The target is the sporulation protein YabP from Eubacteriales.

Target sequence: MTEEKNTNRLPHQIILDNRKNLSVSGVENIESFDDNTIILITSMGELTIRGTELHITKSNVETGELIMDGSITDLIYTERVPKKETSGKLFGRLFGA

Starting minibinder sequence: GEAEKREYKRQLADIVKEVKGDGPSLSRETLREHLATLQHIRRAMAGLASPLRASFMEEAMQEIERLLA

The predicted pose of the binder on its target:
């Protein structure tokens, strides 16, 4: 049995044009971002987008749509997990060295 | 300095997440407070924010203005 989240959310799709323009649907929220990374909560898990000179051109909460431009280098999916202020679950607090 | 910029970046991210996630559910008072905070951060970090942070900040401000209209 597959443990897929059973939610009534928009389908998740990504469209990447020449690694410069990225369109994402099924976006539920923005988990975090910094200068070159954005992490999105989507209906299919967390999506990490990395690149340079990234910027958002449009986002819409009701449609779950996000459009961005830049030079995209990475698109990485991970399973969504409940996170707290500590970044390294076992690692960061226990033994960061 | 760097600690102050780190705190501004944290505040910015928290507000953006809240507005993009639950913006329509926020009270008008909360929306006005967030708008004022983002305006302050924009001034305090003028020219120092990355394009990604700047674009998120600007879109959150636009969304707040739309919700308050």
């Amino acid at each position: 049995m597959t443990e897929e989240k059973n939610t009534n959310r928009l389908p998740h799709q990504i469209i990447l044009d020449n690694r410069k323009n990225l369109s994402v649907s099924g976006v539920e929220n923005i988990e975090s971002f910094d200068d070159n990374t954005i992490i999105l909560i989507t209906s299919m898990g967390e999506l990490t987008i990395r690149g340079t000179e990234l910027h958002i051109t449009k986002s819409n909460v009701e449609t779950g749509e996000l459009i961005m431009d830049g030079s995209i280098t990475d698109l990485i999916y991970t399973e969504r997990v409940p996170k707290k202020e500590t970044s390294g679950k076992l690692f960061g607090r226990l033994f960061g060295a | 300095g760097e600690a102050e910029k780190r705190e501004y970046k944290r505040q910015l991210a928290d507000i953006v997440k809240e507005v993009k996630g639950d913006g329509p559910s926020l009270s008008r008072e909360t929306l006005r407070e967030h708008l004022a905070t983002l305006q302050h951060i924009r001034r305090a970090m003028a020219g120092l924010a990355s394009p990604l942070r700047a674009s998120f900040m600007e879109e959150a401000m636009q969304e707040i203005e739309r919700l308050l209209a």

Every structure and outcome here is a computed prediction, not a laboratory measurement.

## p.Arg53Ala

How does p.Arg53Ala, in helix 3 of the binder, compare with the starting baseline?

Predicted affinity decreases, and the baseline stands. Arg53 forms a salt bridge with target Asp35 and lies against target Phe33 and Asp34. Alanine has neither the charge nor the reach for this, which may explain why the mutant cannot be placed reliably on the target.

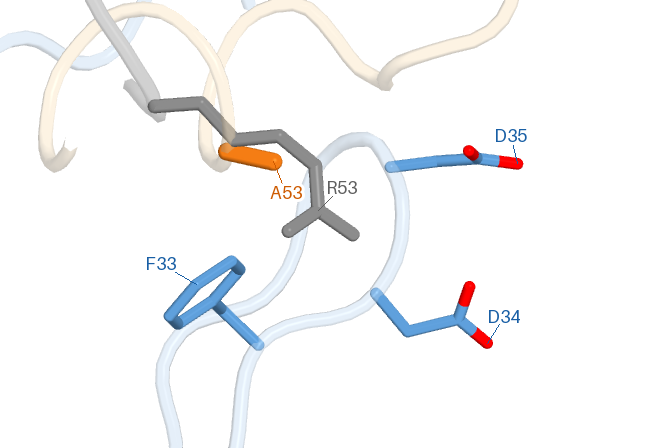
The p.Arg53Ala site, with the old side chain in gray, the new one in orange and target Phe33, Asp34 and Asp35 in blue. Here and below, any dashes link polar atoms that lie close in one sampled model; the text follows the consensus of the predictions, so the two can differ.

## p.Leu52Gly

What happens when p.Leu52Gly removes a side chain from binder helix 3?

The mutant scores below the baseline and is set aside. Leu52 touches target Asp35, Leu54 and Ile56, and shares a backbone hydrogen bond with that Leu54. With glycine, the binding arrangement is uncertain. Lost nonpolar packing and a more flexible helix are both plausible causes.

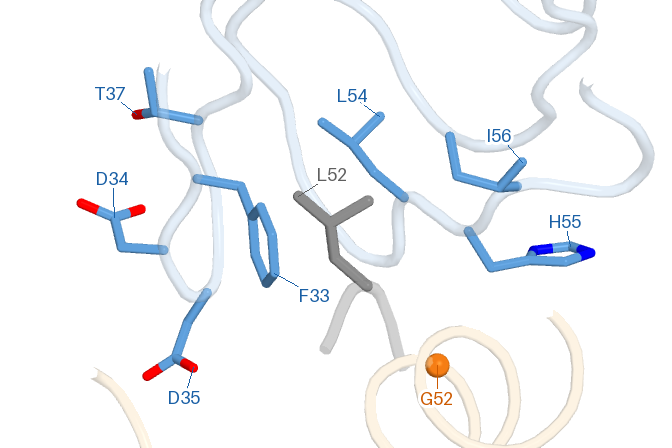
The p.Leu52Gly mutant laid onto the baseline pose, near target Asp35, Leu54 and Ile56.

## p.Ser50Ala

What does p.Ser50Ala do in the binder loop before helix 3?

It decreases predicted affinity, so serine stays. Ser50 touches target Asp35 and hydrogen-bonds to it. Alanine lacks the hydroxyl, and no dependable complex is predicted. Together with p.Arg53Ala, this suggests that the target's carboxylate needs polar partners.

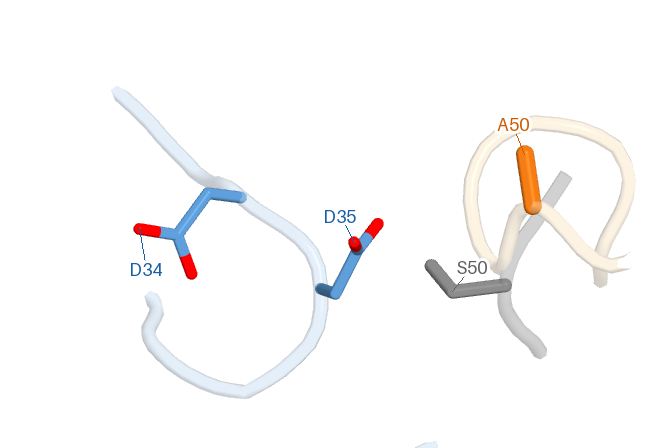
The p.Ser50Ala mutant laid onto the baseline pose, beside target Asp34 and Asp35.

## p.Glu59Lys

How does the charge reversal p.Glu59Lys fare in binder helix 3?

It scores below the baseline and is dropped. Glu59 rests against target Lys58 and Ser59, hydrogen-bonding to the serine's side chain and backbone. The mutant has no clear docking position. A positive charge near target Lys58 may be repelled, and lysine cannot accept hydrogen bonds as glutamate does.

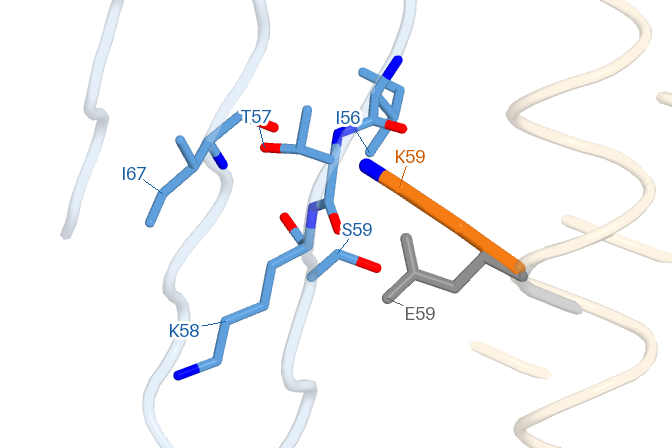
The p.Glu59Lys mutant laid onto the baseline pose, near target Ile56, Lys58 and Ser59.

## p.Ser55Phe

What follows when p.Ser55Phe adds an aromatic ring to binder helix 3?

Predicted affinity is about the same, and serine is retained. Ser55 contacts target His55 and Ile56 and hydrogen-bonds to the latter's backbone, whereas Phe55 lies against target Ile56 and Ser59. Binder Leu52 loses its contact with target Asp35 and its backbone bond to target Leu54, and binder Glu59 leaves target Lys58. The ring's packing may offset these losses.

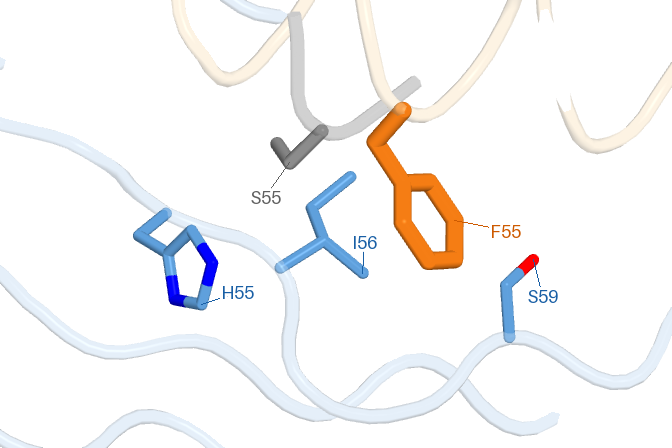
The p.Ser55Phe site with target His55, Ile56 and Ser59.

## p.Glu59Val

Where does p.Glu59Val, a small branched replacement in binder helix 3, leave the design?

The mutant scores far above the baseline and replaces it. Val59 gives up glutamate's hydrogen bonds to target Ser59 and its contact with Lys58, but still touches the serine and now meets target Ile56. Binder Pro24 and Glu63 also reach target Val61, and binder Lys20 bonds to the backbone of target Glu65. A compact nonpolar group beside the target's isoleucine seems to fit better than either long, charged side chain.

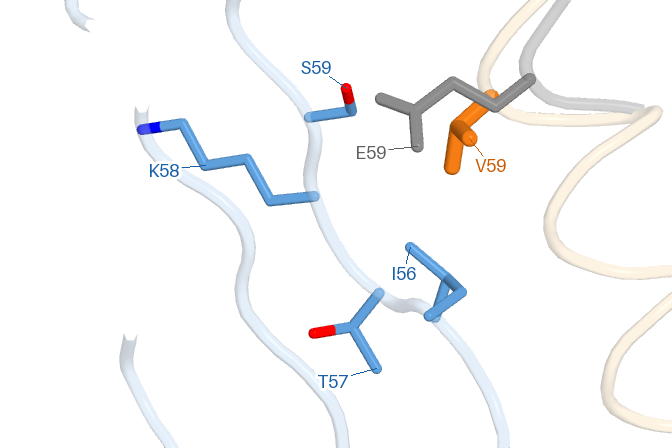
The p.Glu59Val site with target Ile56, Thr57, Lys58 and Ser59.

## p.Lys17Asn

With Val59 in place, what is the effect of p.Lys17Asn in binder helix 1?

Predicted affinity decreases sharply, so lysine stays. Lys17 lies along target Ile30 and Glu31 and bonds to the Glu31 backbone. Asn17 still touches Ile30, but bonds to its backbone and to target Asn29. Binder Lys20 loses its hydrogen bonds to target Ser59 and Glu65, and new packing elsewhere does not compensate. The shorter side chain may draw helix 1 into a less favorable position.

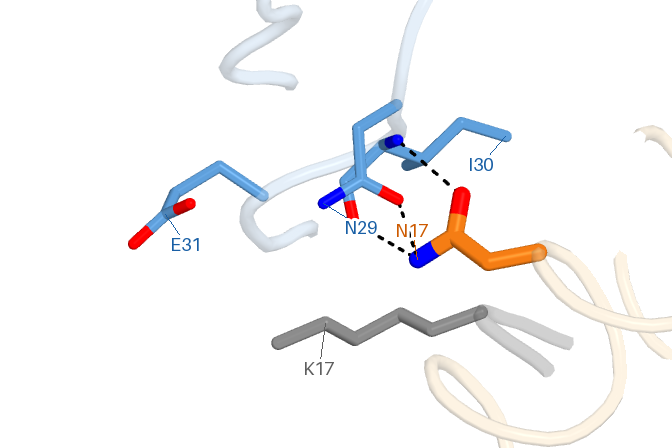
The p.Lys17Asn site with target Asn29, Ile30 and Glu31.

## p.Ala49Leu

How does the design respond to p.Ala49Leu in the binder loop?

Predicted affinity increases, and this mutant becomes the baseline. Neither alanine nor leucine makes a consistent contact with the target, so direct contacts do not explain the gain. Elsewhere, binder Leu12 now meets target Phe33 and binder Phe56 meets target Leu66, which could reflect an indirect change in how the helices sit.

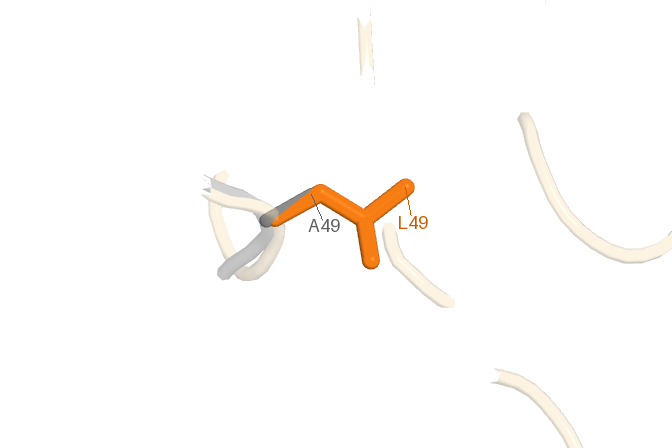
The p.Ala49Leu site, with no target residue close enough to draw.

## p.Phe56Thr

What comes of p.Phe56Thr in binder helix 3?

The mutant scores below the baseline and is not kept. Phe56 nestles among target Ile30, Phe33, Ile38, Ile56 and Leu66, while threonine reaches only Phe33. Binder Lys17 also shifts, trading its target Ile30 contact and Glu31 backbone bond for a salt bridge to Glu31. A small polar residue probably leaves this hydrophobic patch poorly filled.

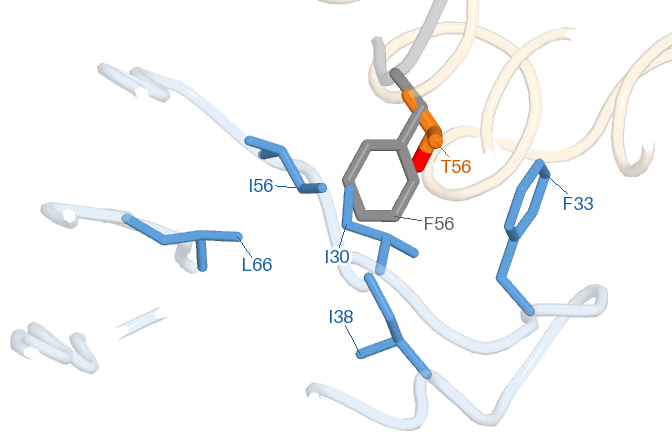
The p.Phe56Thr site with target Ile30, Phe33, Ile38, Ile56 and Leu66.

## p.Val16Glu

What happens when p.Val16Glu puts an acidic group in binder helix 1?

A large decrease in predicted affinity follows, and valine remains. Val16 sits against target Phe33, whereas the mutant yields no trustworthy bound structure. Burying a carboxylate against that ring would likely cost it its surrounding water without supplying a charged partner.

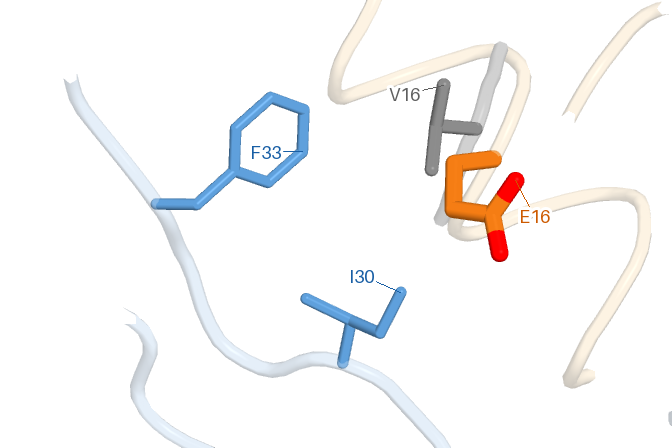
The p.Val16Glu mutant laid onto the baseline pose, near target Ile30 and Phe33.

## p.Glu63Asp

How does p.Glu63Asp, which shortens an acidic side chain in binder helix 3, compare?

It scores about level with the baseline, which keeps glutamate. Glu63 touches target Val61. Asp63 preserves that contact and adds packing and a hydrogen bond with target Ser59. The new bond may do little more than replace one with water.

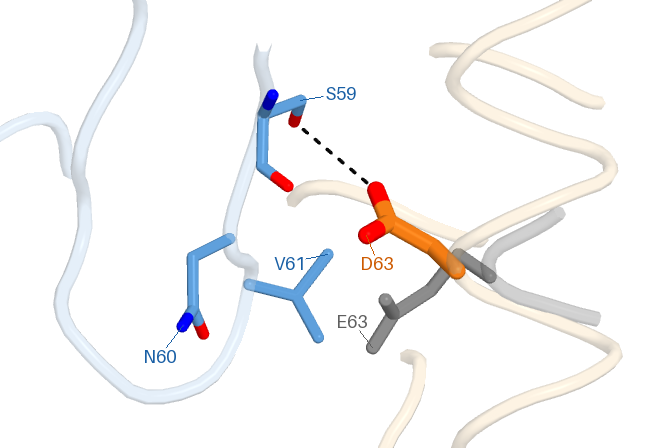
The p.Glu63Asp site with target Ser59, Asn60 and Val61.

## p.Lys17Arg

What does exchanging basic residues through p.Lys17Arg do in binder helix 1?

Predicted affinity is essentially unchanged, and lysine is retained. Arginine keeps the contact with target Ile30 but loses lysine's packing and backbone bond at target Glu31. That bond therefore looks dispensable. Given the asparagine result, length or positive charge probably matters more.

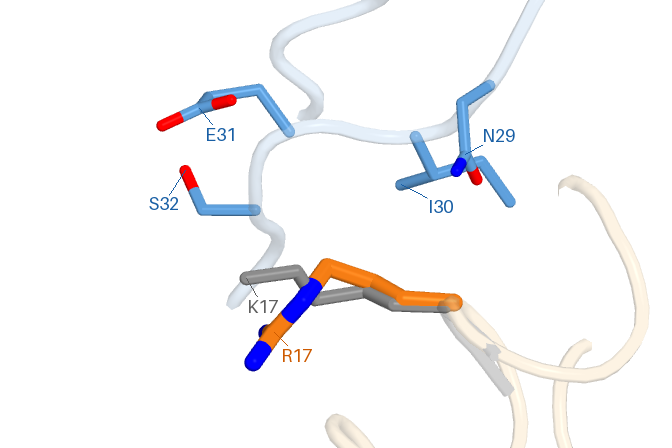
The p.Lys17Arg site with target Asn29, Ile30, Glu31 and Ser32.

## p.Lys20Phe

How does p.Lys20Phe fare, one turn further along binder helix 1?

It scores above the baseline and is carried forward. Lys20 touches target Ile30 and Val61 and hydrogen-bonds to target Ser59. Phe20 gives up the bond but fits against all of these residues and target Leu66. Binder Glu63 also gains hydrogen bonds to target Ser59 and the Asn60 backbone. The ring seems better matched to this largely nonpolar surface than a charged amine.

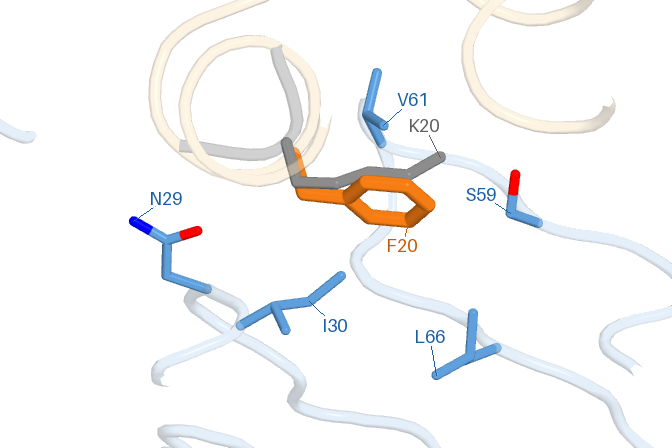
The p.Lys20Phe site with target Asn29, Ile30, Ser59, Val61 and Leu66.

## p.Val19Leu

What is the result of p.Val19Leu, next door in binder helix 1?

Predicted affinity holds roughly steady, so valine stays. Both side chains only graze target Val61, although binder Pro24 gains a contact with target Glu62. Position 19 appears too peripheral for a little extra bulk to matter.

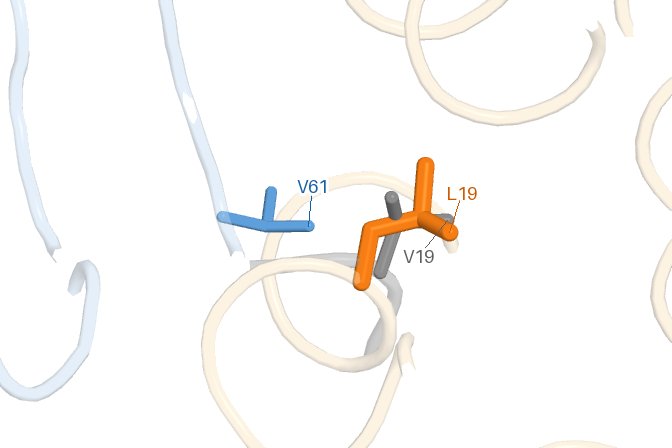
The p.Val19Leu site with target Val61.

## p.Lys9Ile

Where does p.Lys9Ile, earlier in binder helix 1, place the mutant?

It scores on a par with the baseline and is not adopted. Neither lysine nor isoleucine has a persistent contact with the target. The position probably lies outside the interface, where losing a charge has little effect.

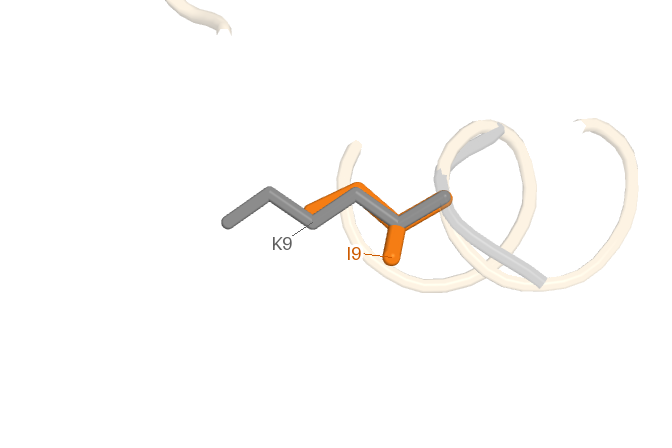
The p.Lys9Ile site, with no target residue near enough to show.

## p.Glu63Phe

What happens when p.Glu63Phe swaps an acid for a ring in binder helix 3?

Predicted affinity decreases, and glutamate stays. In this baseline, Glu63 touches target Ser59, Asn60 and Val61, hydrogen-bonding to the serine and to the backbone of the others. Phe63 keeps only the Val61 contact. Binder Phe20, Gly21 and Pro24 also lose their respective links to target Leu66, Asn29 and Val61. Since aspartate is tolerated in an earlier baseline, the position seems to favor a hydrogen-bond acceptor.

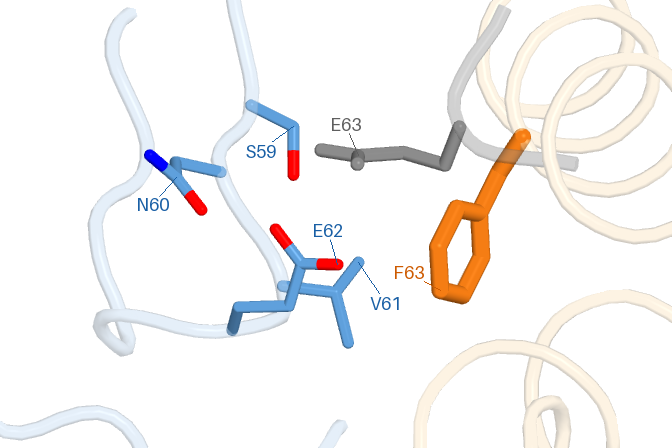
The p.Glu63Phe site with target Ser59, Asn60, Val61 and Glu62.

## p.Ala13Trp

How does the design take to p.Ala13Trp in binder helix 1?

The mutant scores far below the baseline and is discarded. Ala13 rests on target Phe33, and tryptophan keeps that contact while adding target Ser32. The contacts alone do not explain the drop. One possibility is that the bulky ring crowds a spot where the helix approaches the target closely.

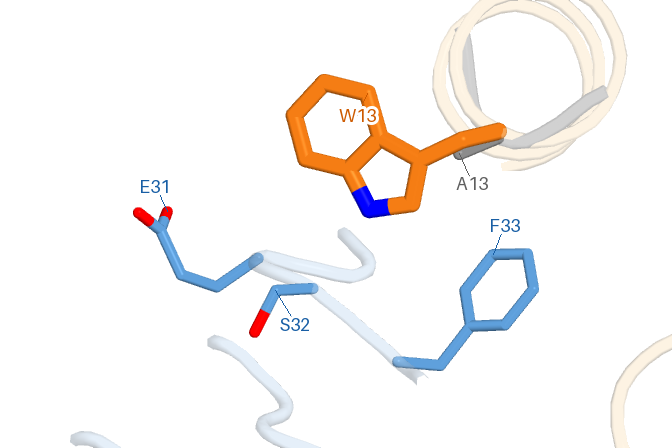
The p.Ala13Trp site with target Glu31, Ser32 and Phe33.

## p.Leu52Lys

What does p.Leu52Lys do in binder helix 3?

Predicted affinity decreases steeply, so leucine remains. Leu52 contacts target Asp35, Asn36, Ile38, Leu54 and Ile56. Lysine bonds to the backbone of target Asp34, Asp35 and Thr37, but loses the Ile56 contact and the backbone bond with Leu54. Binder Ser50 also lets go of target Asp35, and binder Lys17 no longer packs against target Glu31. As with glycine, the likely problem is losing leucine's nonpolar fit.

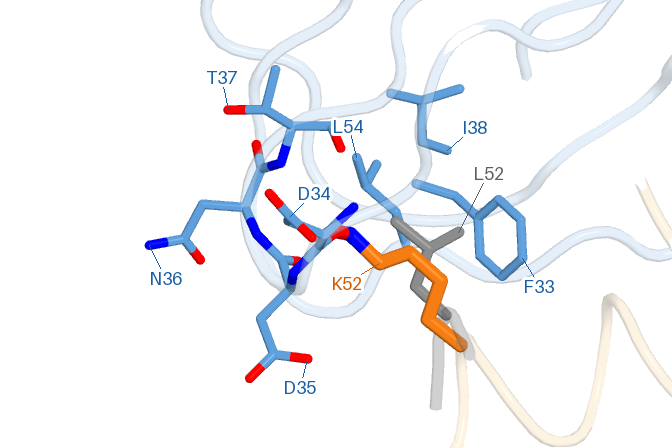
The p.Leu52Lys site with target Phe33, Asp34, Asp35, Thr37, Ile38 and Leu54.

## The overall best design

The best design combines p.Lys20Phe, p.Ala49Leu and p.Glu59Val, and its predicted affinity is far above that of the start.

Final sequence: GEAEKREYKRQLADIVKEVFGDGPSLSRETLREHLATLQHIRRAMAGLLSPLRASFMEVAMQEIERLLA

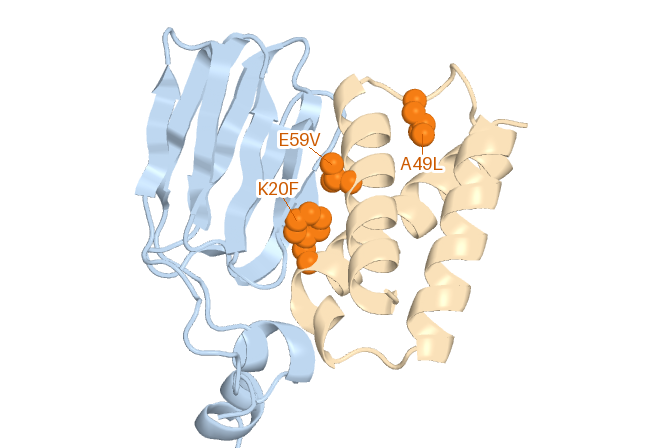
The whole final complex, with the target in pale blue, the binder in pale orange and the side chains that differ from the start as orange spheres.

## What YabP wants from a binder

The predictions favor nonpolar coverage of the target's strand residues Ile30, Phe33, Ile38, Ile56 and Leu66. On the binder, that means aromatic rings at 20 and 56, leucine at 52, compact hydrophobic residues at 16 and 59, and a small one at 13. Leucine at 49 is also favored, apparently indirectly.

Around this core, they favor specific polar partners: binder Ser50 and Arg53 for target Asp35, a long basic side chain at 17 beside target Ile30, and an acidic one at 63 facing target Ser59 to Val61. Binder positions 9, 19 and 55 tolerate the replacements tried without predicted gain.

The changes to avoid in the binder, by these predictions, are glutamate at 16, lysine at 52 or 59, a bulky ring at 13 or 63, shorter side chains at 17, 52, 53 or 56, and loss of the hydroxyl at 50.